The target was a cohesin domain-containing protein from a Bacillota bacterium.

Target sequence: MSAVPTAAPAIGATATIKNLQCATLTDQVVFSMTFELAISYQSGATVTNTFSVPYANGLAVPGTVAGMACDIAATITGGTVNINVGSTLASWSIAFTITANTFFPPPQAIDVDSNVAQKV

Starting nanobody (VHH) binder, numbered sequentially along the chain: QVQLVESGGGLVQAGGSLRLSCAASRRTSKIEAMAWFRQAPGKEREFVAKIQWPGDSTTYGDSVKGRFTISRDKGKNTVYLQMDSLKPEDTAVYYCAASTYYVFGNDEAGFDYWGQGTQVTVSS

Predicted complex (target, then binder):
Amino acid sequence: MSAVPTAAPAIGATATIKNLQCATLTDQVVFSMTFELAISYQSGATVTNTFSVPYANGLAVPGTVAGMACDIAATITGGTVNINVGSTLASWSIAFTITANTFFPPPQAIDVDSNVAQKV
Amino acid sequence: QVQLVESGGGLVQAGGSLRLSCAASRRTSKIEAMAWFRQAPGKEREFVAKIQWPGDSTTYGDSVKGRFTISRDKGKNTVYLQMDSLKPEDTAVYYCAASTYYVFGNDEAGFDYWGQGTQVTVSS
Repeated sequence: MSAVPTAAPAIGATATIKNLQCATLTDQVVFSMTFELAISYQSGATVTNTFSVPYANGLAVPGTVAGMACDIAATITGGTVNINVGSTLASWSIAFTITANTFFPPPQAIDVDSNVAQKV
Repeated sequence: QVQLVESGGGLVQAGGSLRLSCAASRRTSKIEAMAWFRQAPGKEREFVAKIQWPGDSTTYGDSVKGRFTISRDKGKNTVYLQMDSLKPEDTAVYYCAASTYYVFGNDEAGFDYWGQGTQVTVSS
């Protein structure tokens, strides 16, 4: 430990999802989004730092074909944010669900399992 | 900008019930969470209850769990706090708070918008 500690204990964190997009491929739906994360902590006064974290993944969806349209929604359902005392490292995890509709007349709704995004 | 207006406070005897309401303006921002905090004289503000959009997941402070219920009106940015089995130690100013972001905890720092508060007094 050669550096002066840079952080006070975190007092809260928030997140939102931006730029959520999807596309269909054979037997899958791929998606991308950005988590905008804010971490607040007390250092004499409340200080808030923000981060933009891109995320992309694919979901196995049998029966989809490339060229189908999709609509997508994402919901944050939980997670944690940690700041290590005496370290410049922060870690986070975000739990979320994806609901996708695929359609090539007629539309089809798809529910999928939650995913976890994490940085250490 | 979000404006929050609390209502429903008052005087009640121990063992009684009150229902607080908080309406948020909807003109410029999408609300992601709403919560109630309270502050008794000479004490720090404490968390009471939070409801997180969408999915309406709820959390409660340990001192009110099982007695208080937070809920919201579908299609409106209005939150309610049903307070049952009230005790004198529940006497406080109750504040409504809102965030336009997902809030990961129950700390006041997660909430950007605050009402002016409504007094709840529980007599023995």

All structures and effects described here came from computational prediction, and none was measured in the laboratory.

## Design 1: Y101E

Binder Y101, in CDR3, lay against T14 and T16 on a strand of the target and was replaced with glutamate. Binding of the Y101E variant was predicted to improve on the starting design, and it became the running best.

E101 stayed against target T14 and also formed a hydrogen bond to it. A carboxylate can accept a bond from a threonine hydroxyl, so it probably suited this polar surface better than an aromatic ring did.

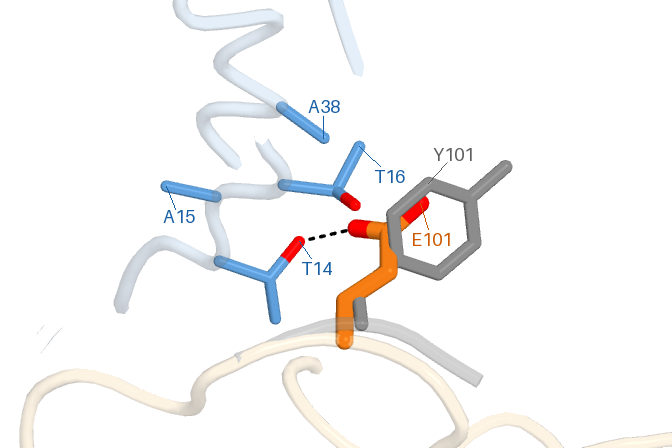
Y101E beside target T14, A15 and T16, with the old side chain in gray, the new one in orange and target residues in blue. In every panel, a dashed line is a polar contact in that particular model; the description keeps to bonds found in a majority of the models.

## Design 2: F104H/G110S

Both replacements were in CDR3. Binder F104 made a backbone hydrogen bond with target A13 and nestled among A13, T14, A15, G79 and V81, while binder G110 only grazed target T14. Variant F104H/G110S showed a large loss in predicted affinity and was discarded.

No reliable bound arrangement was obtained. A polar imidazole may have been unfavorable in the largely nonpolar site of F104, but an effect of the serine could not be separated from it.

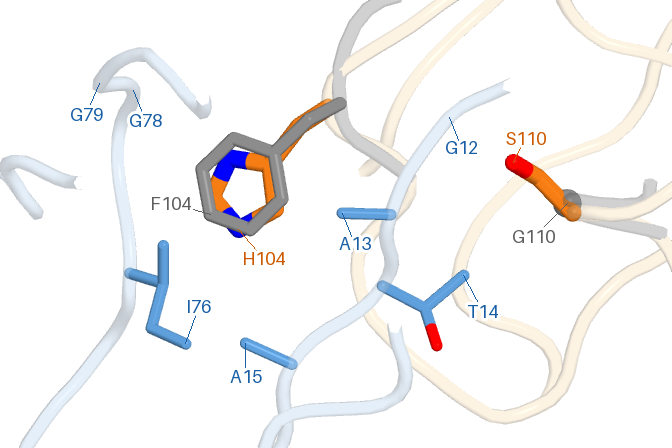
F104H/G110S laid onto the earlier design's pose, near target G12 to A15, I76, G78 and G79.

## Design 3: E101G/Y102E

Binder E101 was hydrogen-bonded to target T14. Its CDR3 neighbor Y102 paired its backbone with target A15, rested against I76, T77 and G78 on another strand, and hydrogen-bonded to the T77 backbone. Predicted binding with E101G/Y102E worsened sharply, and neither replacement was kept.

The binder could not be placed with confidence. Removing a hydrogen-bonding side chain and exchanging a broad ring for a charge could each have contributed.

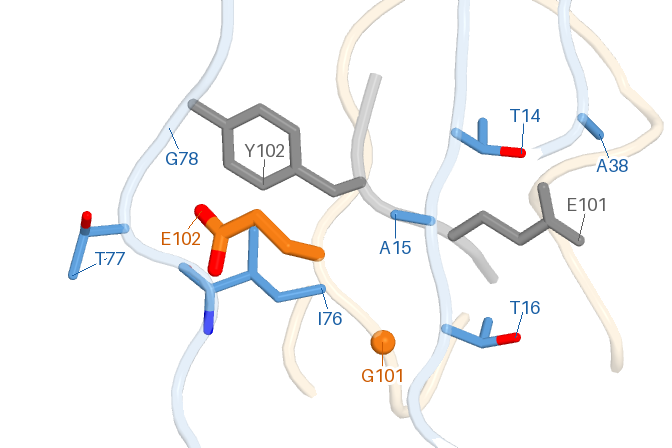
E101G/Y102E with target T14 to T16 and I76 to G78.

## Design 4: P54G

Binder P54, in CDR2, pressed against target T75. When the P54G variant was modelled, the result was a gain in binding over the running best, and the replacement was carried forward.

G54 only brushed target T75, I76 and T77, while binder F104 gained contact with target T80. Removing the rigid proline may have given CDR2 room or flexibility, allowing CDR3 to settle more favorably.

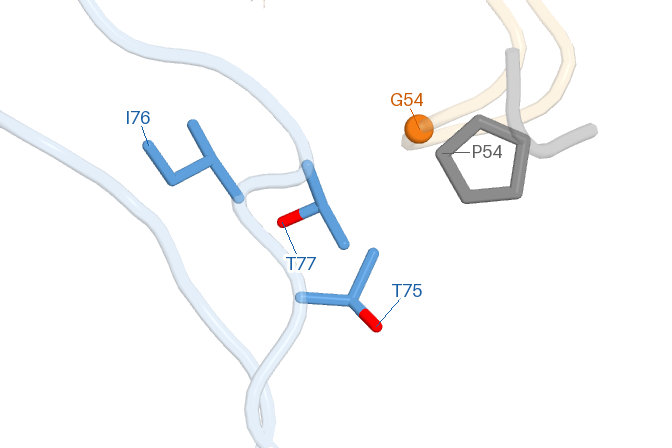
P54G beside target T75, I76 and T77.

## Design 5: V103A/A109I

In CDR3, binder V103 rested on target T14 and binder A109 on target I11. Variant V103A/A109I lost predicted affinity and was not retained.

I109 reached target S40 and T46 as well as I11, but A103 made only glancing contact with target A13 and T14. Binder E101 also lost its contact with target T16, and binder Y102 its hydrogen bond to the target T77 backbone. Either the smaller residue at 103 or the bulkier one at 109 may have shifted the loop.

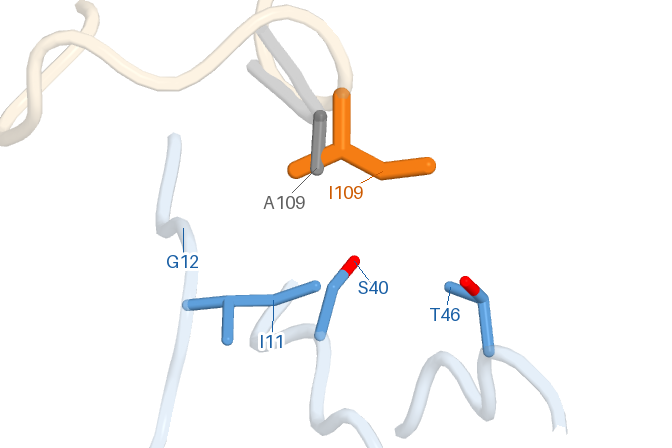
The A109I replacement with target I11, G12, S40 and T46.

## Design 6: F104M

Binder F104 now contacted target A13, T14, A15, G79, T80 and V81, in addition to its backbone bond with A13. Predicted binding with F104M worsened, so phenylalanine remained in the running best.

M104 preserved the backbone bond and the contacts with target A13, A15, G79 and T80, but lost T14 and V81. The slender, flexible side chain probably filled the space between the strands less completely than the ring.

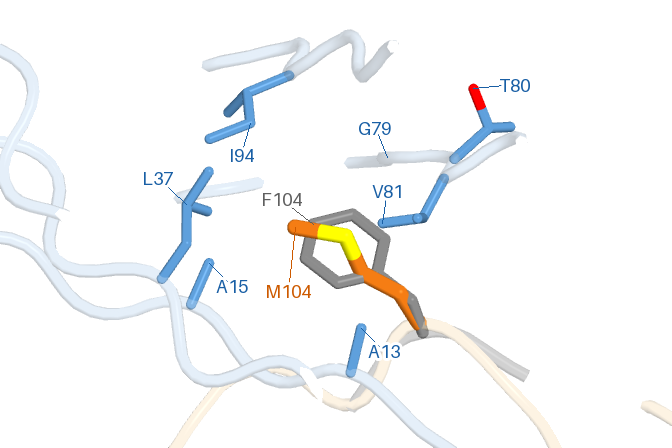
F104M among target A13, A15, G79, T80, V81 and I94.

## Design 7: A109H

Binder A109, which contacted only target I11, was replaced with histidine. Modelled binding of the A109H variant was about level with the running best, which stayed unchanged.

H109 likewise lay against target I11 and found no new partner. The position apparently had room for a larger, more polar side chain but drew no benefit from this one.

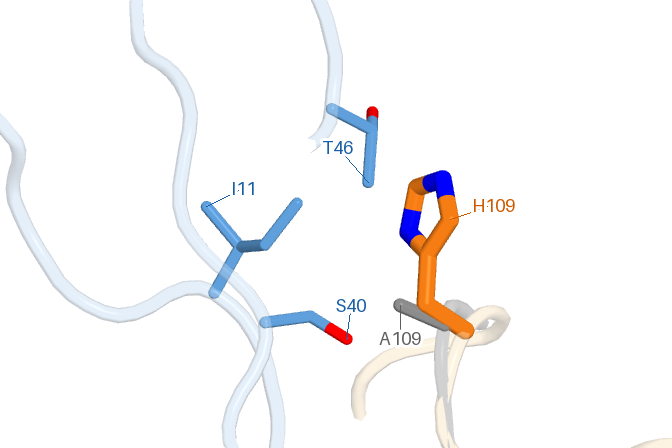
A109H near target I11, S40 and T46.

## Design 8: G54E

Binder G54 in CDR2 was in marginal contact with target T75, I76 and T77. Variant G54E gave a loss in predicted affinity, and glycine was kept.

E54 leaned on target T75, as the original proline had, and binder Y102 lost its hydrogen bond to the target T77 backbone. Both residues that pressed on T75 fared worse than glycine, suggesting that a side chain here hindered the seating of CDR3.

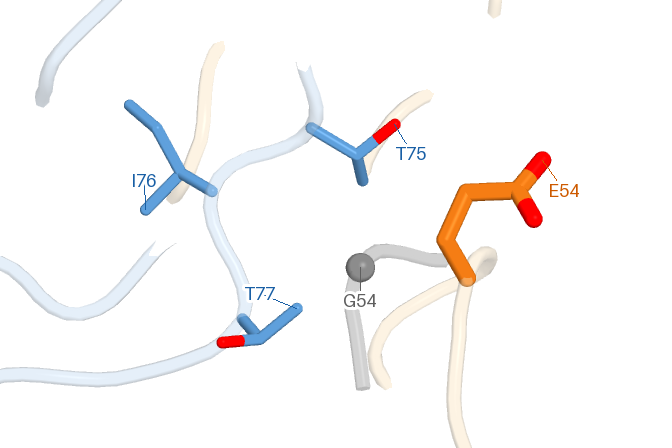
G54E beside target T75, I76 and T77.

## Design 9: F104L

Binder F104, lodged between the target segments A13 to A15 and G79 to V81, was replaced with leucine. Predicted binding with F104L worsened, and the running best stood.

L104 held the backbone bond to target A13 and reached I94, but gave up T80 and V81. Binder E101 also lost contact with target T16. As with methionine, nonpolar character alone seemed insufficient to match the broad phenyl ring in this background.

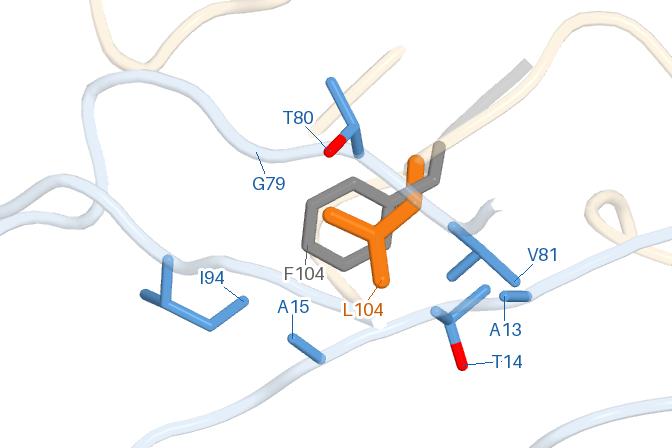
F104L among target A13 to A15, G79 to V81 and I94.

## Design 10: F104M/G110L

Binder F104 occupied its site between the two target strands, and binder G110 lay just within reach of target T14. For the F104M/G110L variant, the computed result was a gain in binding over the running best, and both replacements were carried forward.

L110 covered target I11, G12 and A13. M104 kept the backbone bond with target A13 and contacted A13, G79, T80 and I94. Because F104M alone had been unfavorable in design 6, the gain could be traced to the leucine, which probably buried a nonpolar stretch that glycine had left uncovered. Whether L110 would have done as well beside F104 was not tested.

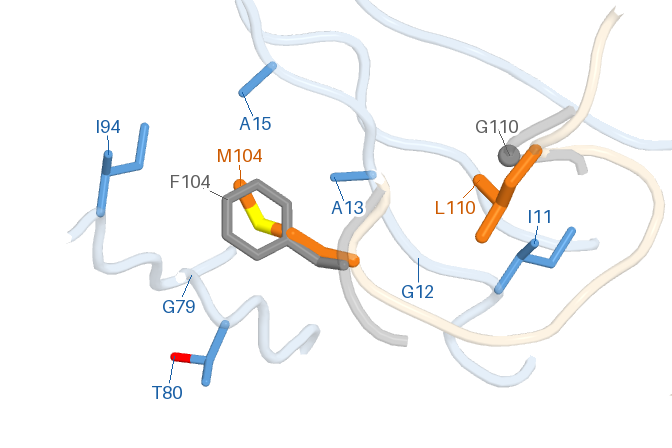
F104M/G110L with target I11 to A13, G79, T80 and I94.

## Design 11: Y102F

Binder Y102 paired its backbone with target A15 and lay across I76, T77 and G78, although it no longer hydrogen-bonded to T77. Variant Y102F was roughly at parity in predicted affinity, and tyrosine was retained.

F102 reproduced all of these contacts. The ring therefore appeared to be the useful part of the side chain, with the hydroxyl adding little at this stage.

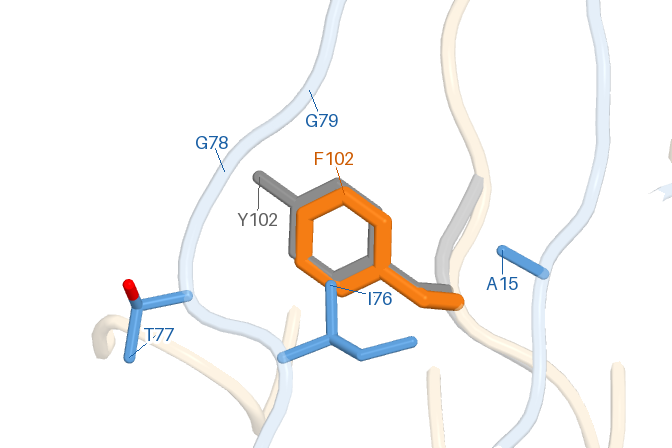
Y102F with target A15 and I76 to G79.

## Design 12: E101F/Y102S

Binder E101 contacted target T14 and T16 and hydrogen-bonded to T14, while the ring of binder Y102 covered target I76 to G78. Predicted binding with E101F/Y102S worsened greatly, and the pair was dropped.

F101 still touched both target threonines but could not make the hydrogen bond. S102 kept the backbone bond with target A15, yet of the ring's partners it reached only I76. Binder M104 also lost target T80. The missing polar bond and the reduced packing may both have mattered.

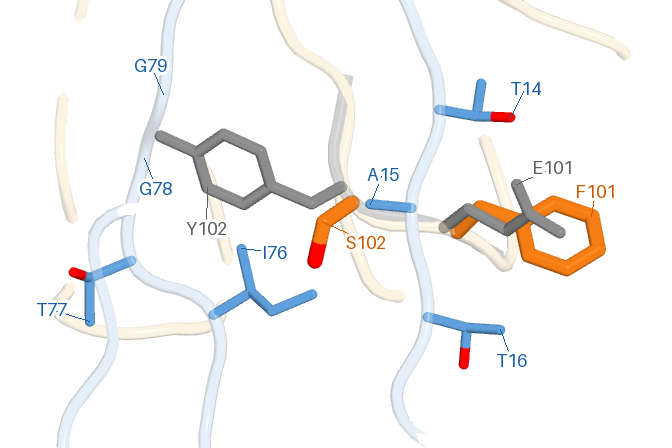
E101F/Y102S with target T14 to T16 and I76 to G79.

## Design 13: M104K

Binder M104, which sat against target A13, G79, T80 and I94, was replaced with lysine. Modelled binding of the M104K variant fell far below the running best, so methionine stayed.

The prediction yielded no dependable complex. Lysine resembles methionine in shape, so the likely cost was placing a charged amine in a mostly nonpolar site. This agreed with the result for the histidine-containing design 2.

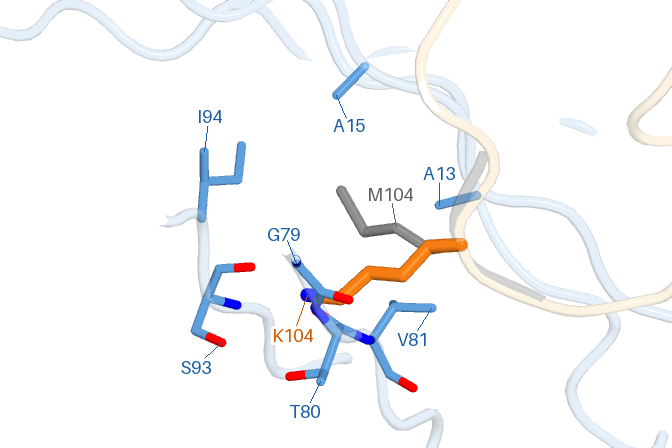
M104K laid onto the earlier design's pose, near target A13, A15, G79 to V81 and I94.

## Design 14: Y102G

Binder Y102, with its ring on target I76 to G78 and its backbone bonded to target A15, was replaced with glycine. Variant Y102G showed a large drop in predicted affinity and was set aside.

G102 kept only the backbone bond. Binder Q52 gained contact with target T77, and binder M104 gained target G78 while losing T80, but these adjustments did not compensate. Backbone pairing evidently needed the support of the ring, a reading that also fitted the designs containing E102 and S102.

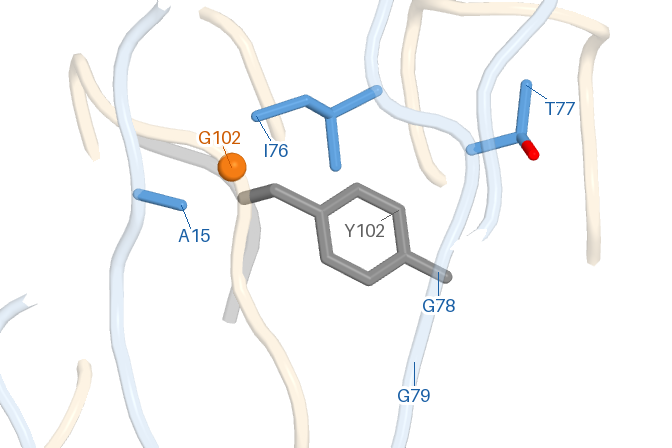
Y102G with target A15 and I76 to G79.

## Design 15: G55S/L110G

Binder G55 in CDR2 skimmed target T77, and binder L110 in CDR3 lay over target I11, G12 and A13. Predicted binding with G55S/L110G worsened severely, leaving the running best unchanged.

No convincing bound arrangement emerged. Reverting to G110 removed the side chain responsible for the gain in design 10. However, this variant differed from design 6, which still had a defined interface, only by G55S. The serine therefore probably added to the loss, perhaps by crowding or constraining CDR2.

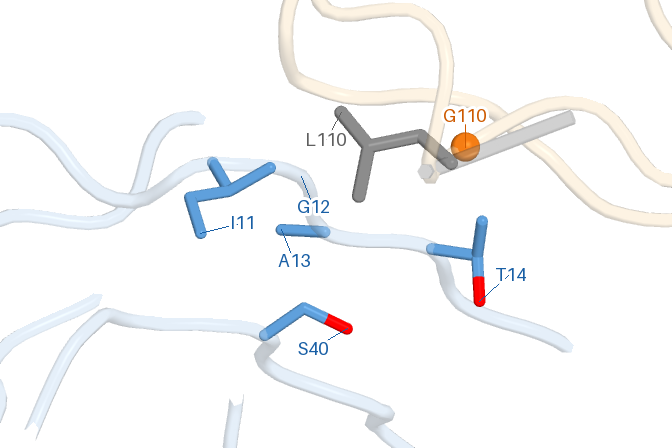
The L110G replacement near target I11 to T14 and S40.

## Final design and target preferences

The best overall was design 10, carrying P54G/Y101E/F104M/G110L. Its predicted binding was far better than that of the starting design, and its interface was modelled with moderate confidence.

Final sequence: QVQLVESGGGLVQAGGSLRLSCAASRRTSKIEAMAWFRQAPGKEREFVAKIQWGGDSTTYGDSVKGRFTISRDKGKNTVYLQMDSLKPEDTAVYYCAASTEYVMGNDEALFDYWGQGTQVTVSS

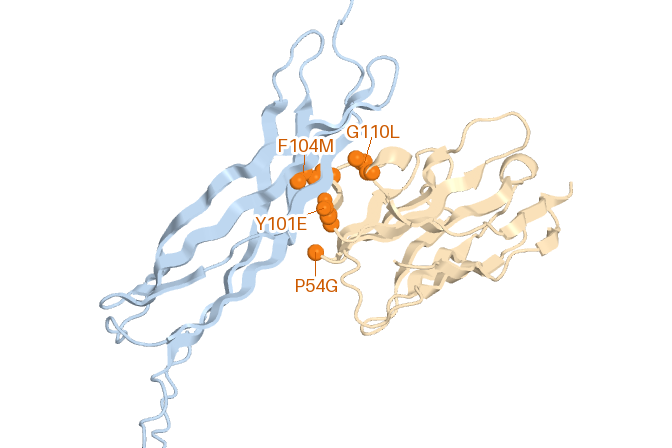
The final complex, with the target in pale blue, the binder in pale orange and side chains that differ from the start as orange spheres.

The predictions favored a CDR3 laid along the target's I11 to T16 strand, with backbone hydrogen bonds from binder 102 to target A15 and from binder 104 to target A13. Binder position 102 needed an aromatic ring over target I76 to G78, with tyrosine and phenylalanine about equal. Position 104 needed a large nonpolar side chain between the strands: phenylalanine outperformed methionine and leucine when 110 was glycine, and methionine served alongside L110. Leucine at 110 was favored for covering target I11 to A13, and glutamate at 101 for hydrogen bonding to target T14. Binder D107 also contacted target I11 but was never varied, and position 109 tolerated histidine without benefit.

The predictions argued against a charged or polar side chain at binder 104, removal of the ring at 102, and the V103A/A109I pair. In CDR2 they favored glycine over proline or glutamate at 54 and, less certainly, glycine over serine at 55.